# Substitutions in an antibody Fv modelled against a halobacterial TrmB-domain protein

Target sequence: MELTHDTAHPAGLPSELDSAQAKLVYFYLEASEGATATDLHQSLGLPKLAILSVLNSLASQGLVEQTDATYVATDSTRRNN

Starting Fv (VH and VL): VH: QVQLQQSDAELVKPGASVKISCKASGYTFTSNVMHWVKQKPEQGLEWIGYISFRSGETKYNEKFKGKATLTADKSSSTAYMQLNSLTSEDSAVYFCKMNFQGYWGQGTTLTVSS VL: DIVMTQSQKFMSTSLGNRVSVTCKASQNIDHNLAWFQQKPGQSPKTLIYSAVLRQSGVPDRFTGSGSGTDFTLTINNVQSEDLAEYFCQQSYTSPATFGGGTKLEIK

Structure prediction before any mutation:
């Protein structure tokens, strides 16, 4: 057993994904190759304001990129140093 | 907090080209998207287009296709907008704006004078 | 193109009052709206994004509300530094159009 030193979660999720809602949104975006906040609301059943808040958090961490109304998950590489 | 520093004001002749830079500093993510906006007093604000630092993808307002060319240098966290075939209608203040969080640069004044 | 209409071009109020700036989209844009503040000779400053989320460093007396086509920026307890022009912008689809602006003055 070794701790992942590059901040990845044991399940392969980025370490910045601390909440269950953030993990669900990120996984869905990765699997769907992109979605709108409305798509996420309809598919995950989470309140839209919670989704918008999670999307903002993920984007500020560099895990999600938004162009127009569509959000996409970025690669698991989160380093920009 | 992200800060955007734009290049200095430009005074140019009609027909010339100019390249405006926008350097992001502070904590910068590779997934940033840089938007460009034109402001004239009588015409308000117009969105020009964006470029993704991550992918190099661009999208342009149809009004600015052929006028503006957006590029970016990920390693220096700098975005560029080239404006071609300048006329007096291109005289304006141009802003860069980062991501959906909307951090704005200080603006670059372009004056096109015969 | 989506037309963003700010029907009030000028508004006047007194210090400490509550003021509401409105913005209407020509079609449903969901929550894809931002509010900006611009003082003379300065660049715009983002107040609200995603219609309702406050940008870091913005006082909590600024609140955004609405979705779909009708949006409101509310400024509670208006301060002297709030004298500015306020713009909305949609990010639902390209081109990302702006409202015409609302200038706020204090008596």
């Amino acid at each position: 057993m070794e701790l992942t030193h590059d901040t990845a979660h044991p399940a392969g999720l980025p370490s910045e994904l601390d909440s269950a809602q953030a993990k669900l949104v990120y996984f869905y975006l990765e699997a769907s190759e992109g979605a709108t906040a409305t798509d996420l609301h309809q598919s995950l059943g989470l309140p839209k304001l919670a989704i918008l808040s999670v999307l903002n958090s993920l984007a500020s961490q560099g895990l999600v990129e938004q162009t127009d109304a569509t959000y996409v998950a970025t690669d698991s590489t989160r380093r920009n140093n | 907090q992200v800060q955007l520093q734009q290049s200095d004001a430009e005074l140019v002749k009609p027909g010339a080209s100019v390249k405006i830079s926008c350097k992001a500093s502070g904590y910068t993510f590779t997934s940033n998207v840089m938007h460009w906006v034109k402001q004239k007093p009588e015409q308000g604000l117009e969105w020009i287009g964006y470029i993704s630092f991550r992918s190099g993808e661009t999208k342009y307002n149809e009004k600015f296709k052929g006028k503006a060319t957006l590029t970016a240098d990920k390693s220096s966290s700098t975005a560029y907008m080239q404006l071609n075939s300048l006329t007096s209608e291109d005289s304006a203040v141009y802003f860069c704006k980062m991501n959906f969080q909307g951090y704005w640069g200080q603006g670059t004044t372009l004056t096109v004078s015969s | 193109d989506i037309v963003m209409t700010q029907s009030q071009k000028f508004m006047s109020t007194s210090l400490g009052n509550r003021v509401s700036v409105t913005c209407k989209a020509s079609q449903n844009i969901d929550h894809n709206l931002a509010w900006f503040q611009q003082k003379p000779g300065q660049s715009p400053k983002t107040l609200i994004y995603s219609a309702v989320l406050r940008q870091s460093g913005v006082p909590d007396r600024f609140t955004g509300s609405g979705s779909g086509t009708d949006f409101t920026l509310t400024i509670n307890n208006v301060q002297s530094e709030d004298l500015a022009e306020y713009f909305c912008q949609q990010s639902y689809t390209s081109p990302a159009t702006f409202g015409g602006g609302t200038k706020l003055e204090i008596k």

The target was a transcription regulator TrmB N-terminal domain-containing protein from Halobacteria. In the starting model, the light chain faced helical target residues Thr38, Lys48, Leu52 and Asn56. The heavy chain lay across a strand bearing Glu65, Gln66 and Thr67 and reached Gly62 and Thr74. Both chains met the target loop containing Asp68 and Ala69.

All structures and outcomes here were computed, and no affinity was measured. Each variant was made from the reference, meaning the best design up to that point, and compared with it. Residues are numbered sequentially along each chain, without an antibody numbering scheme.

## 1. Light-chain Ser50→Val

The predicted binding verdict for light-chain Ser50→Val was a worsening. Serine and valine both rested against target Leu52 from this CDR-L2 position, but light-chain Leu53 lost its own contact with that leucine. Farther away, heavy-chain Lys74 came near the like-charged target Arg78. The branched valine may have crowded its surroundings, and it was not kept.

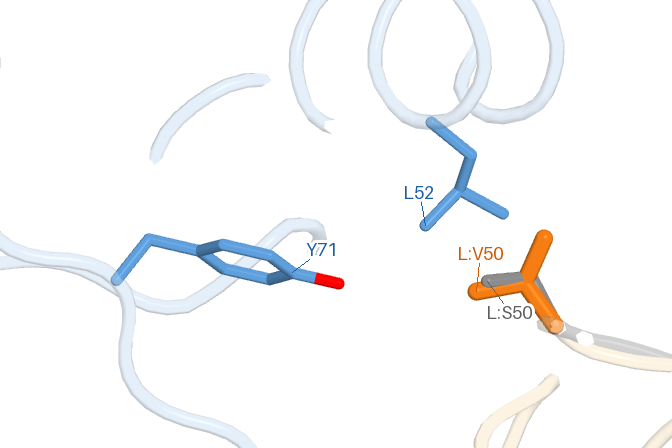
Light-chain Ser50→Val near target Leu52 and Tyr71, with the old side chain in gray, the new one in orange and target residues in blue. Here and below, any dashes link polar atoms that lie close in one sampled model; a bond that most other predictions lack is treated as absent in the text.

## 2. Heavy-chain Phe29→Met

Heavy-chain Phe29→Met yielded a binder predicted to be about equivalent to the reference. The CDR-H1 phenylalanine had lain against target Ser60, Gln61 and Gly62, whereas methionine only grazed Ser60 and Gln61. The ring's packing at this edge apparently added little. The reference stayed unchanged.

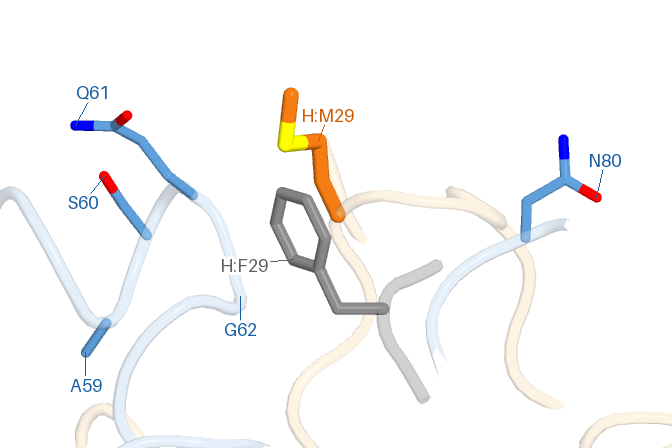
Heavy-chain Phe29→Met with target Ala59, Ser60, Gln61, Gly62 and Asn80.

## 3. Light-chain His31→Phe

Following light-chain His31→Phe, the Fv was expected to bind about as strongly as before. Both rings packed from CDR-L1 against target Lys48 and Leu52, while heavy-chain Phe29 slipped off target Ser60. A more hydrophobic ring covering the same residues seemed to offer no net advantage, and histidine stayed.

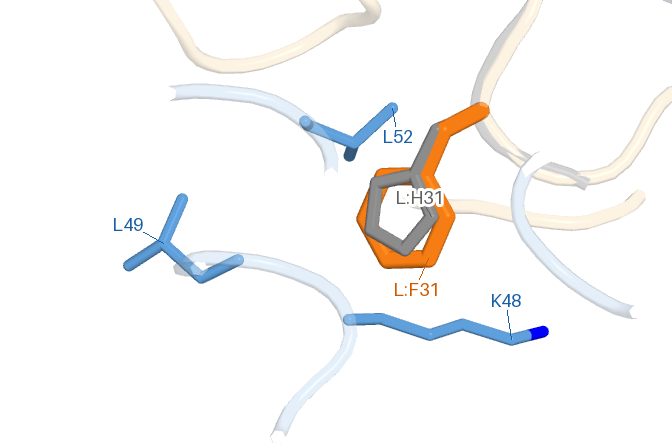
Light-chain His31→Phe with target Lys48, Leu49 and Leu52.

## 4. Heavy-chain Thr30→Gln

In the heavy-chain Thr30→Gln variant, the modelled interaction was essentially preserved. Neither threonine nor the longer glutamine made a lasting target contact from this CDR-H1 position, which probably explains the indifference. The substitution was not carried forward.

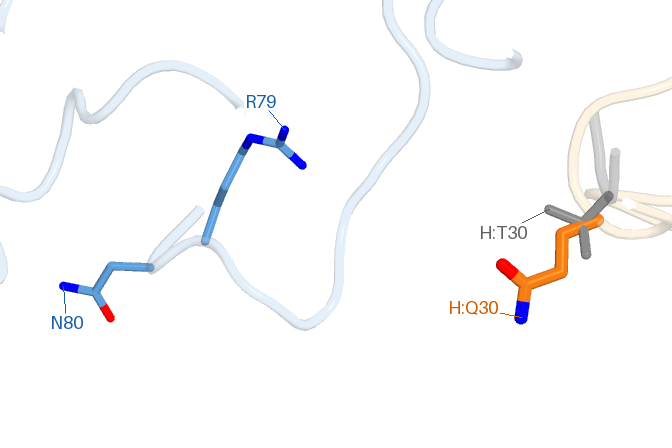
Heavy-chain Thr30→Gln with target Arg79 and Asn80.

## 5. Heavy-chain Thr28→Asn

For predicted binding, heavy-chain Thr28→Asn made the Fv inferior to the reference. Neither residue held a stable contact with the target, although the adjacent heavy-chain Phe29 lost its packing on target Ser60 and Gln61. A shift in CDR-H1 was possible, but Phe29→Met had thinned that packing without cost, so the contacts did not fully explain the result. Threonine was retained.

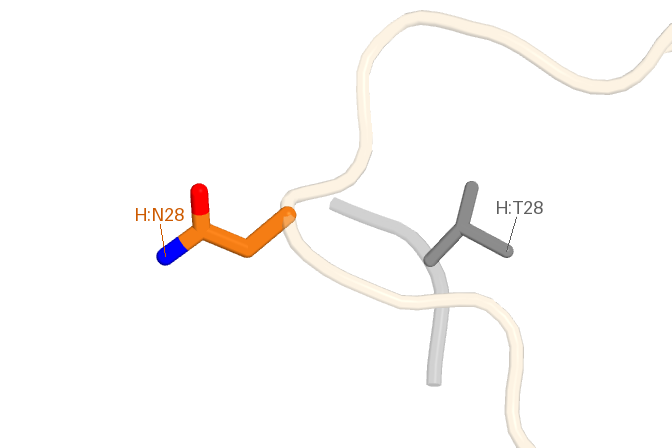
Heavy-chain Thr28→Asn, with the old binder overlaid on the new pose and no target residue near enough to draw.

## 6. Light-chain Leu53→Phe

When light-chain Leu53→Phe was introduced, the computed complex was tighter. Leucine had reached only target Leu52 from CDR-L2, while phenylalanine covered both Leu52 and Ser53. The hydrogen bond to target Asn56 also passed from light-chain Tyr49 to light-chain Ser50. The broad, flat ring probably covered the helix surface better, and the rearranged bond may have contributed. This variant became the reference.

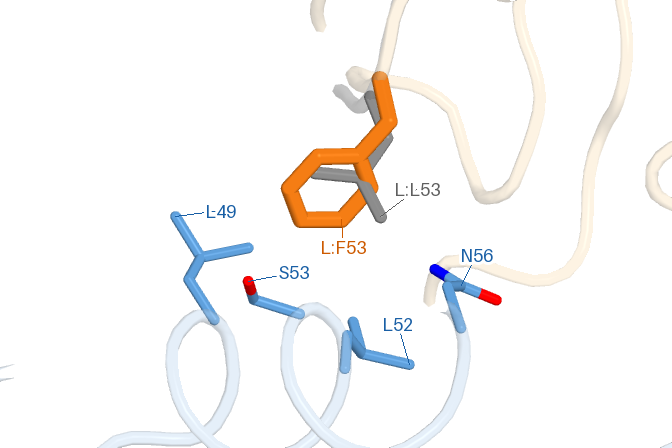
Light-chain Leu53→Phe with target Leu49, Leu52, Ser53 and Asn56.

## 7. Light-chain Tyr92→Lys

For light-chain Tyr92→Lys, the computed verdict was poorer binding. In the reference, this CDR-L3 tyrosine packed on target Ala69 and shared a backbone-to-backbone hydrogen bond with it. Lysine merely brushed Asp68 and Ala69, forming no salt bridge with the aspartate.

Light-chain Asp30 also lost its hydrogen bond to target Thr38 and its salt bridge to Lys48, and the bond to target Asn56 reverted from light-chain Ser50 to Tyr49. The ring may therefore have helped seat the light chain as a whole. Tyrosine was retained.

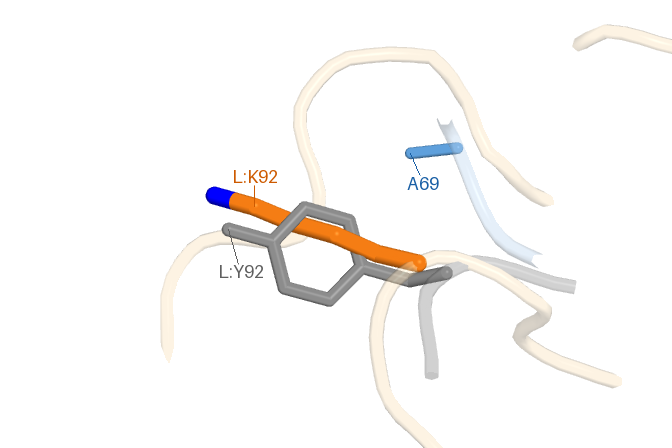
Light-chain Tyr92→Lys with target Ala69.

## 8. Light-chain His31→Tyr

Applied to the reference, light-chain His31→Tyr yielded a tighter predicted binder. Histidine by then lay on target Leu49 and Leu52, and tyrosine kept both while also covering Lys48. A longer aromatic side chain plausibly suited this patch of leucines and the lysine's aliphatic stem.

Phenylalanine had been neutral here, but it was tried before light-chain Phe53 was present. Either the tyrosine hydroxyl or the changed background could have made the difference, and no hydrogen bond from the hydroxyl was seen. This variant became the reference, carrying both Tyr31 and Phe53 in the light chain.

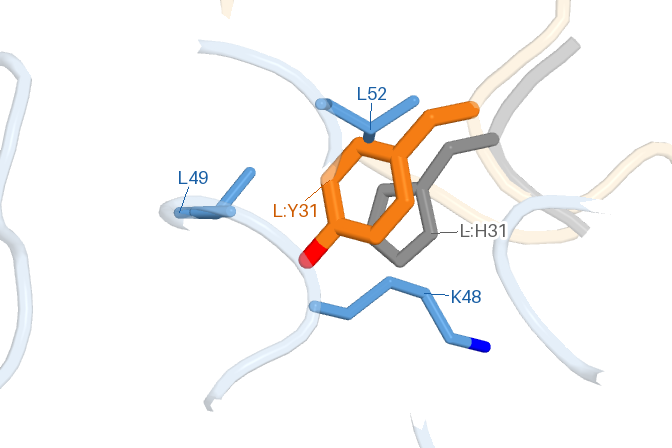
Light-chain His31→Tyr with target Lys48, Leu49 and Leu52.

## 9. Heavy-chain Ser31→Ala

After heavy-chain Ser31→Ala, predicted binding was about as strong as before. The CDR-H1 serine had hydrogen-bonded to the backbone of target Gly62 and touched Gly62 and Thr74. Alanine kept none of this, while heavy-chain Asn32 settled against target Glu65. Either the serine's bond was worth little or the new contact offset its loss. The reference kept serine.

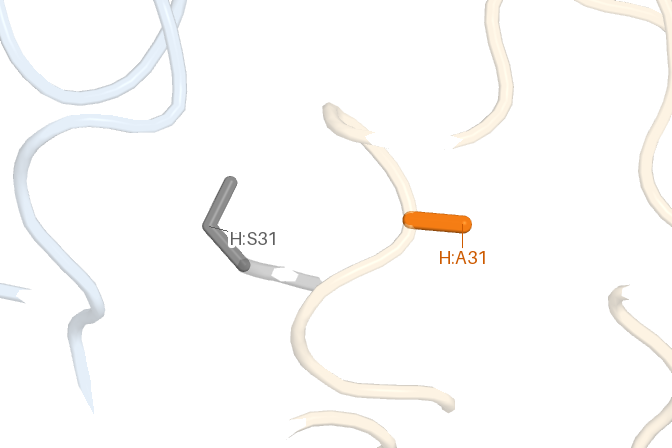
Heavy-chain Ser31→Ala, with the old binder superposed on the new pose and no target residue within drawing range.

## 10. Light-chain Ser50→Ile

In the light-chain Ser50→Ile variant, the modelled interaction was greatly weakened. Isoleucine packed on target Leu52 but could not replace serine's hydrogen bond to Asn56. Light-chain Asp30 also lost its packing on target Lys48, and heavy-chain Ser31 left target Thr74.

Valine had done harm even before serine made that bond, so bulk or branching was the likely shared problem, with the missing hydroxyl perhaps adding to it here. Serine stayed.

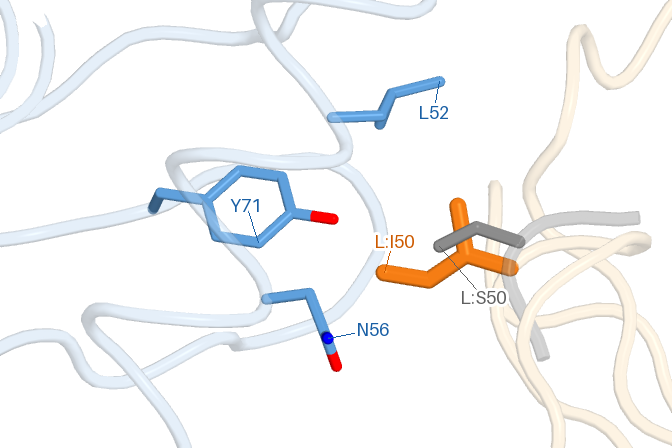
Light-chain Ser50→Ile with target Leu52, Asn56 and Tyr71.

## 11. Heavy-chain Asn32→Leu

In terms of expected binding, heavy-chain Asn32→Leu left the Fv roughly on par with the reference. Asparagine and leucine each made only glancing contact with target Glu65 from CDR-H1, so polarity seemed to matter little at this position. Leucine was not adopted.

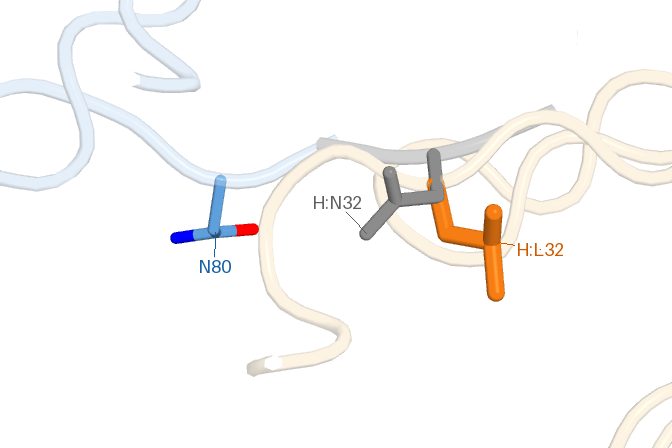
Heavy-chain Asn32→Leu with target Asn80.

## 12. Light-chain Asn32→Ser

With light-chain Asn32→Ser introduced, the predicted complex was much weaker. The CDR-L1 asparagine had packed against target Ala69, which the shorter serine scarcely reached. A gap beside this target loop may have been costly, although the contact change alone did not account for so large a drop. Asparagine was retained.

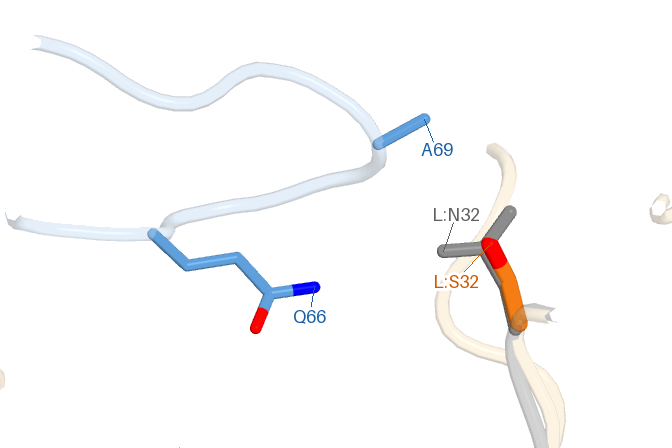
Light-chain Asn32→Ser with target Gln66 and Ala69.

## 13. Light-chain Tyr49→Asp

The verdict for light-chain Tyr49→Asp was a decline in modelled binding. This framework tyrosine had rested on target Asn56, whereas aspartate made no persistent contact. Light-chain Ser91 also lost its backbone hydrogen bond with target Ala69.

Heavy-chain Asn99 gained a hydrogen bond to the backbone of target Gln66, and heavy-chain Phe100 gained packing on Glu65, but these did not compensate. The short, charged side chain presumably left uncovered a surface that the ring had filled. The substitution was dropped.

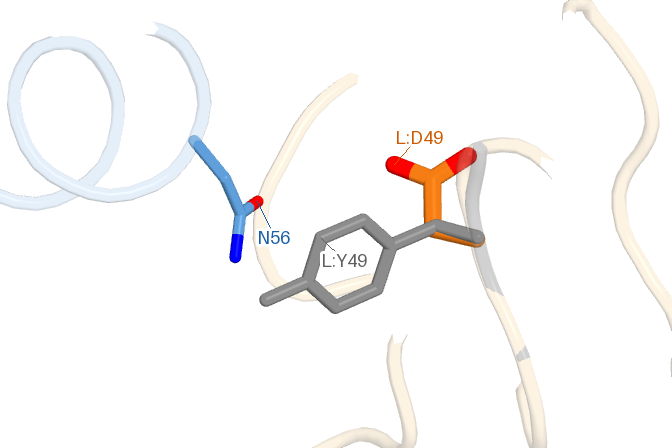
Light-chain Tyr49→Asp with target Asn56.

## 14. Light-chain Ser91→Thr

Light-chain Ser91→Thr gave a binder computed to be about equal to the reference. Serine's backbone had hydrogen-bonded to that of target Ala69, while threonine only skimmed Gln66, Asp68 and Ala69. Light-chain Ser94 gained a backbone hydrogen bond to target Asp68, so CDR-L3 may simply have traded one bond for another. The reference was unchanged.

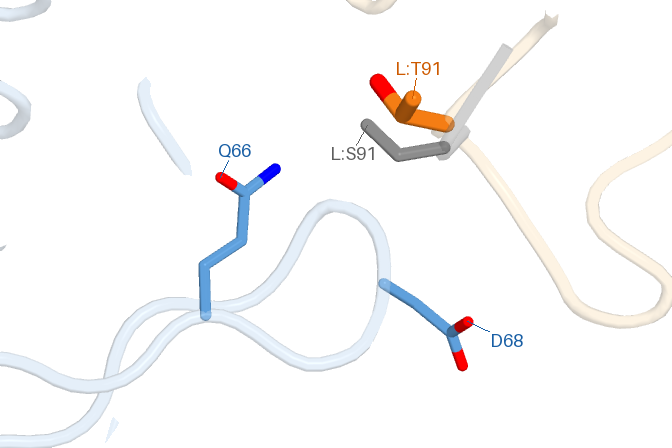
Light-chain Ser91→Thr with target Gln66 and Asp68.

## 15. Light-chain Asp30→Arg

Following light-chain Asp30→Arg, the Fv was predicted to bind far more weakly. The CDR-L1 aspartate had hydrogen-bonded to target Thr38 and both packed against and formed a salt bridge with Lys48. The variant could not be placed reliably on the target, so arginine's contacts were unknown. A long, positive side chain would probably forfeit both polar interactions and repel the lysine. Aspartate was retained.

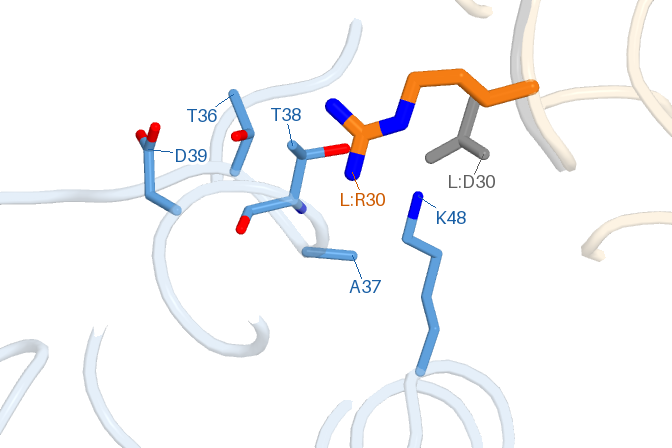
Light-chain Asp30→Arg, overlaid on the earlier design's pose, with target Thr36, Ala37, Thr38, Asp39 and Lys48.

## The resulting design

The best design overall was variant 8, which differed from the start by light-chain Leu53→Phe and His31→Tyr. Its predicted binding was far better than that of the starting Fv, and its interface was modelled with confidence.

Final Fv: VH: QVQLQQSDAELVKPGASVKISCKASGYTFTSNVMHWVKQKPEQGLEWIGYISFRSGETKYNEKFKGKATLTADKSSSTAYMQLNSLTSEDSAVYFCKMNFQGYWGQGTTLTVSS VL: DIVMTQSQKFMSTSLGNRVSVTCKASQNIDYNLAWFQQKPGQSPKTLIYSAVFRQSGVPDRFTGSGSGTDFTLTINNVQSEDLAEYFCQQSYTSPATFGGGTKLEIK

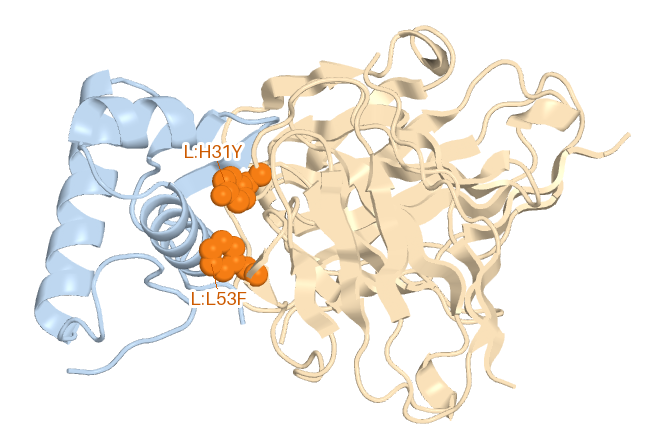
The whole final complex, with the target in pale blue, the binder in pale orange and the side chains that differ from the start as orange spheres.

## What the predictions favored for this target

The predictions favored aromatic cover along the target helix from Lys48 to Asn56, supplied by light-chain Tyr31, Phe53 and Tyr49. Among these rings, light-chain position 50 did best as a small serine able to hydrogen-bond to target Asn56. Light-chain Asp30 provided a short, acidic partner for target Thr38 and Lys48. At target Ala69, light-chain Asn32 and the ring of Tyr92 were preferred to their replacements.

On the heavy chain, Ser52 and Arg54 engaged target Glu65, Lys59 paired with Asp68, Val33, Tyr50 and Phe100 packed on the strand, and Gln101 bonded to Asn56. None of these was varied, so their importance remained untested. Heavy-chain positions 29 to 32 each tolerated a substitution without predicted gain, as did light-chain position 91.

In the light chain, the predictions argued against a positive charge at position 30, branched hydrophobic residues at 50, a shorter side chain at 32, and charged replacements for the tyrosines at 49 and 92. They also disfavored asparagine at heavy-chain position 28, even though it lay outside the contact surface.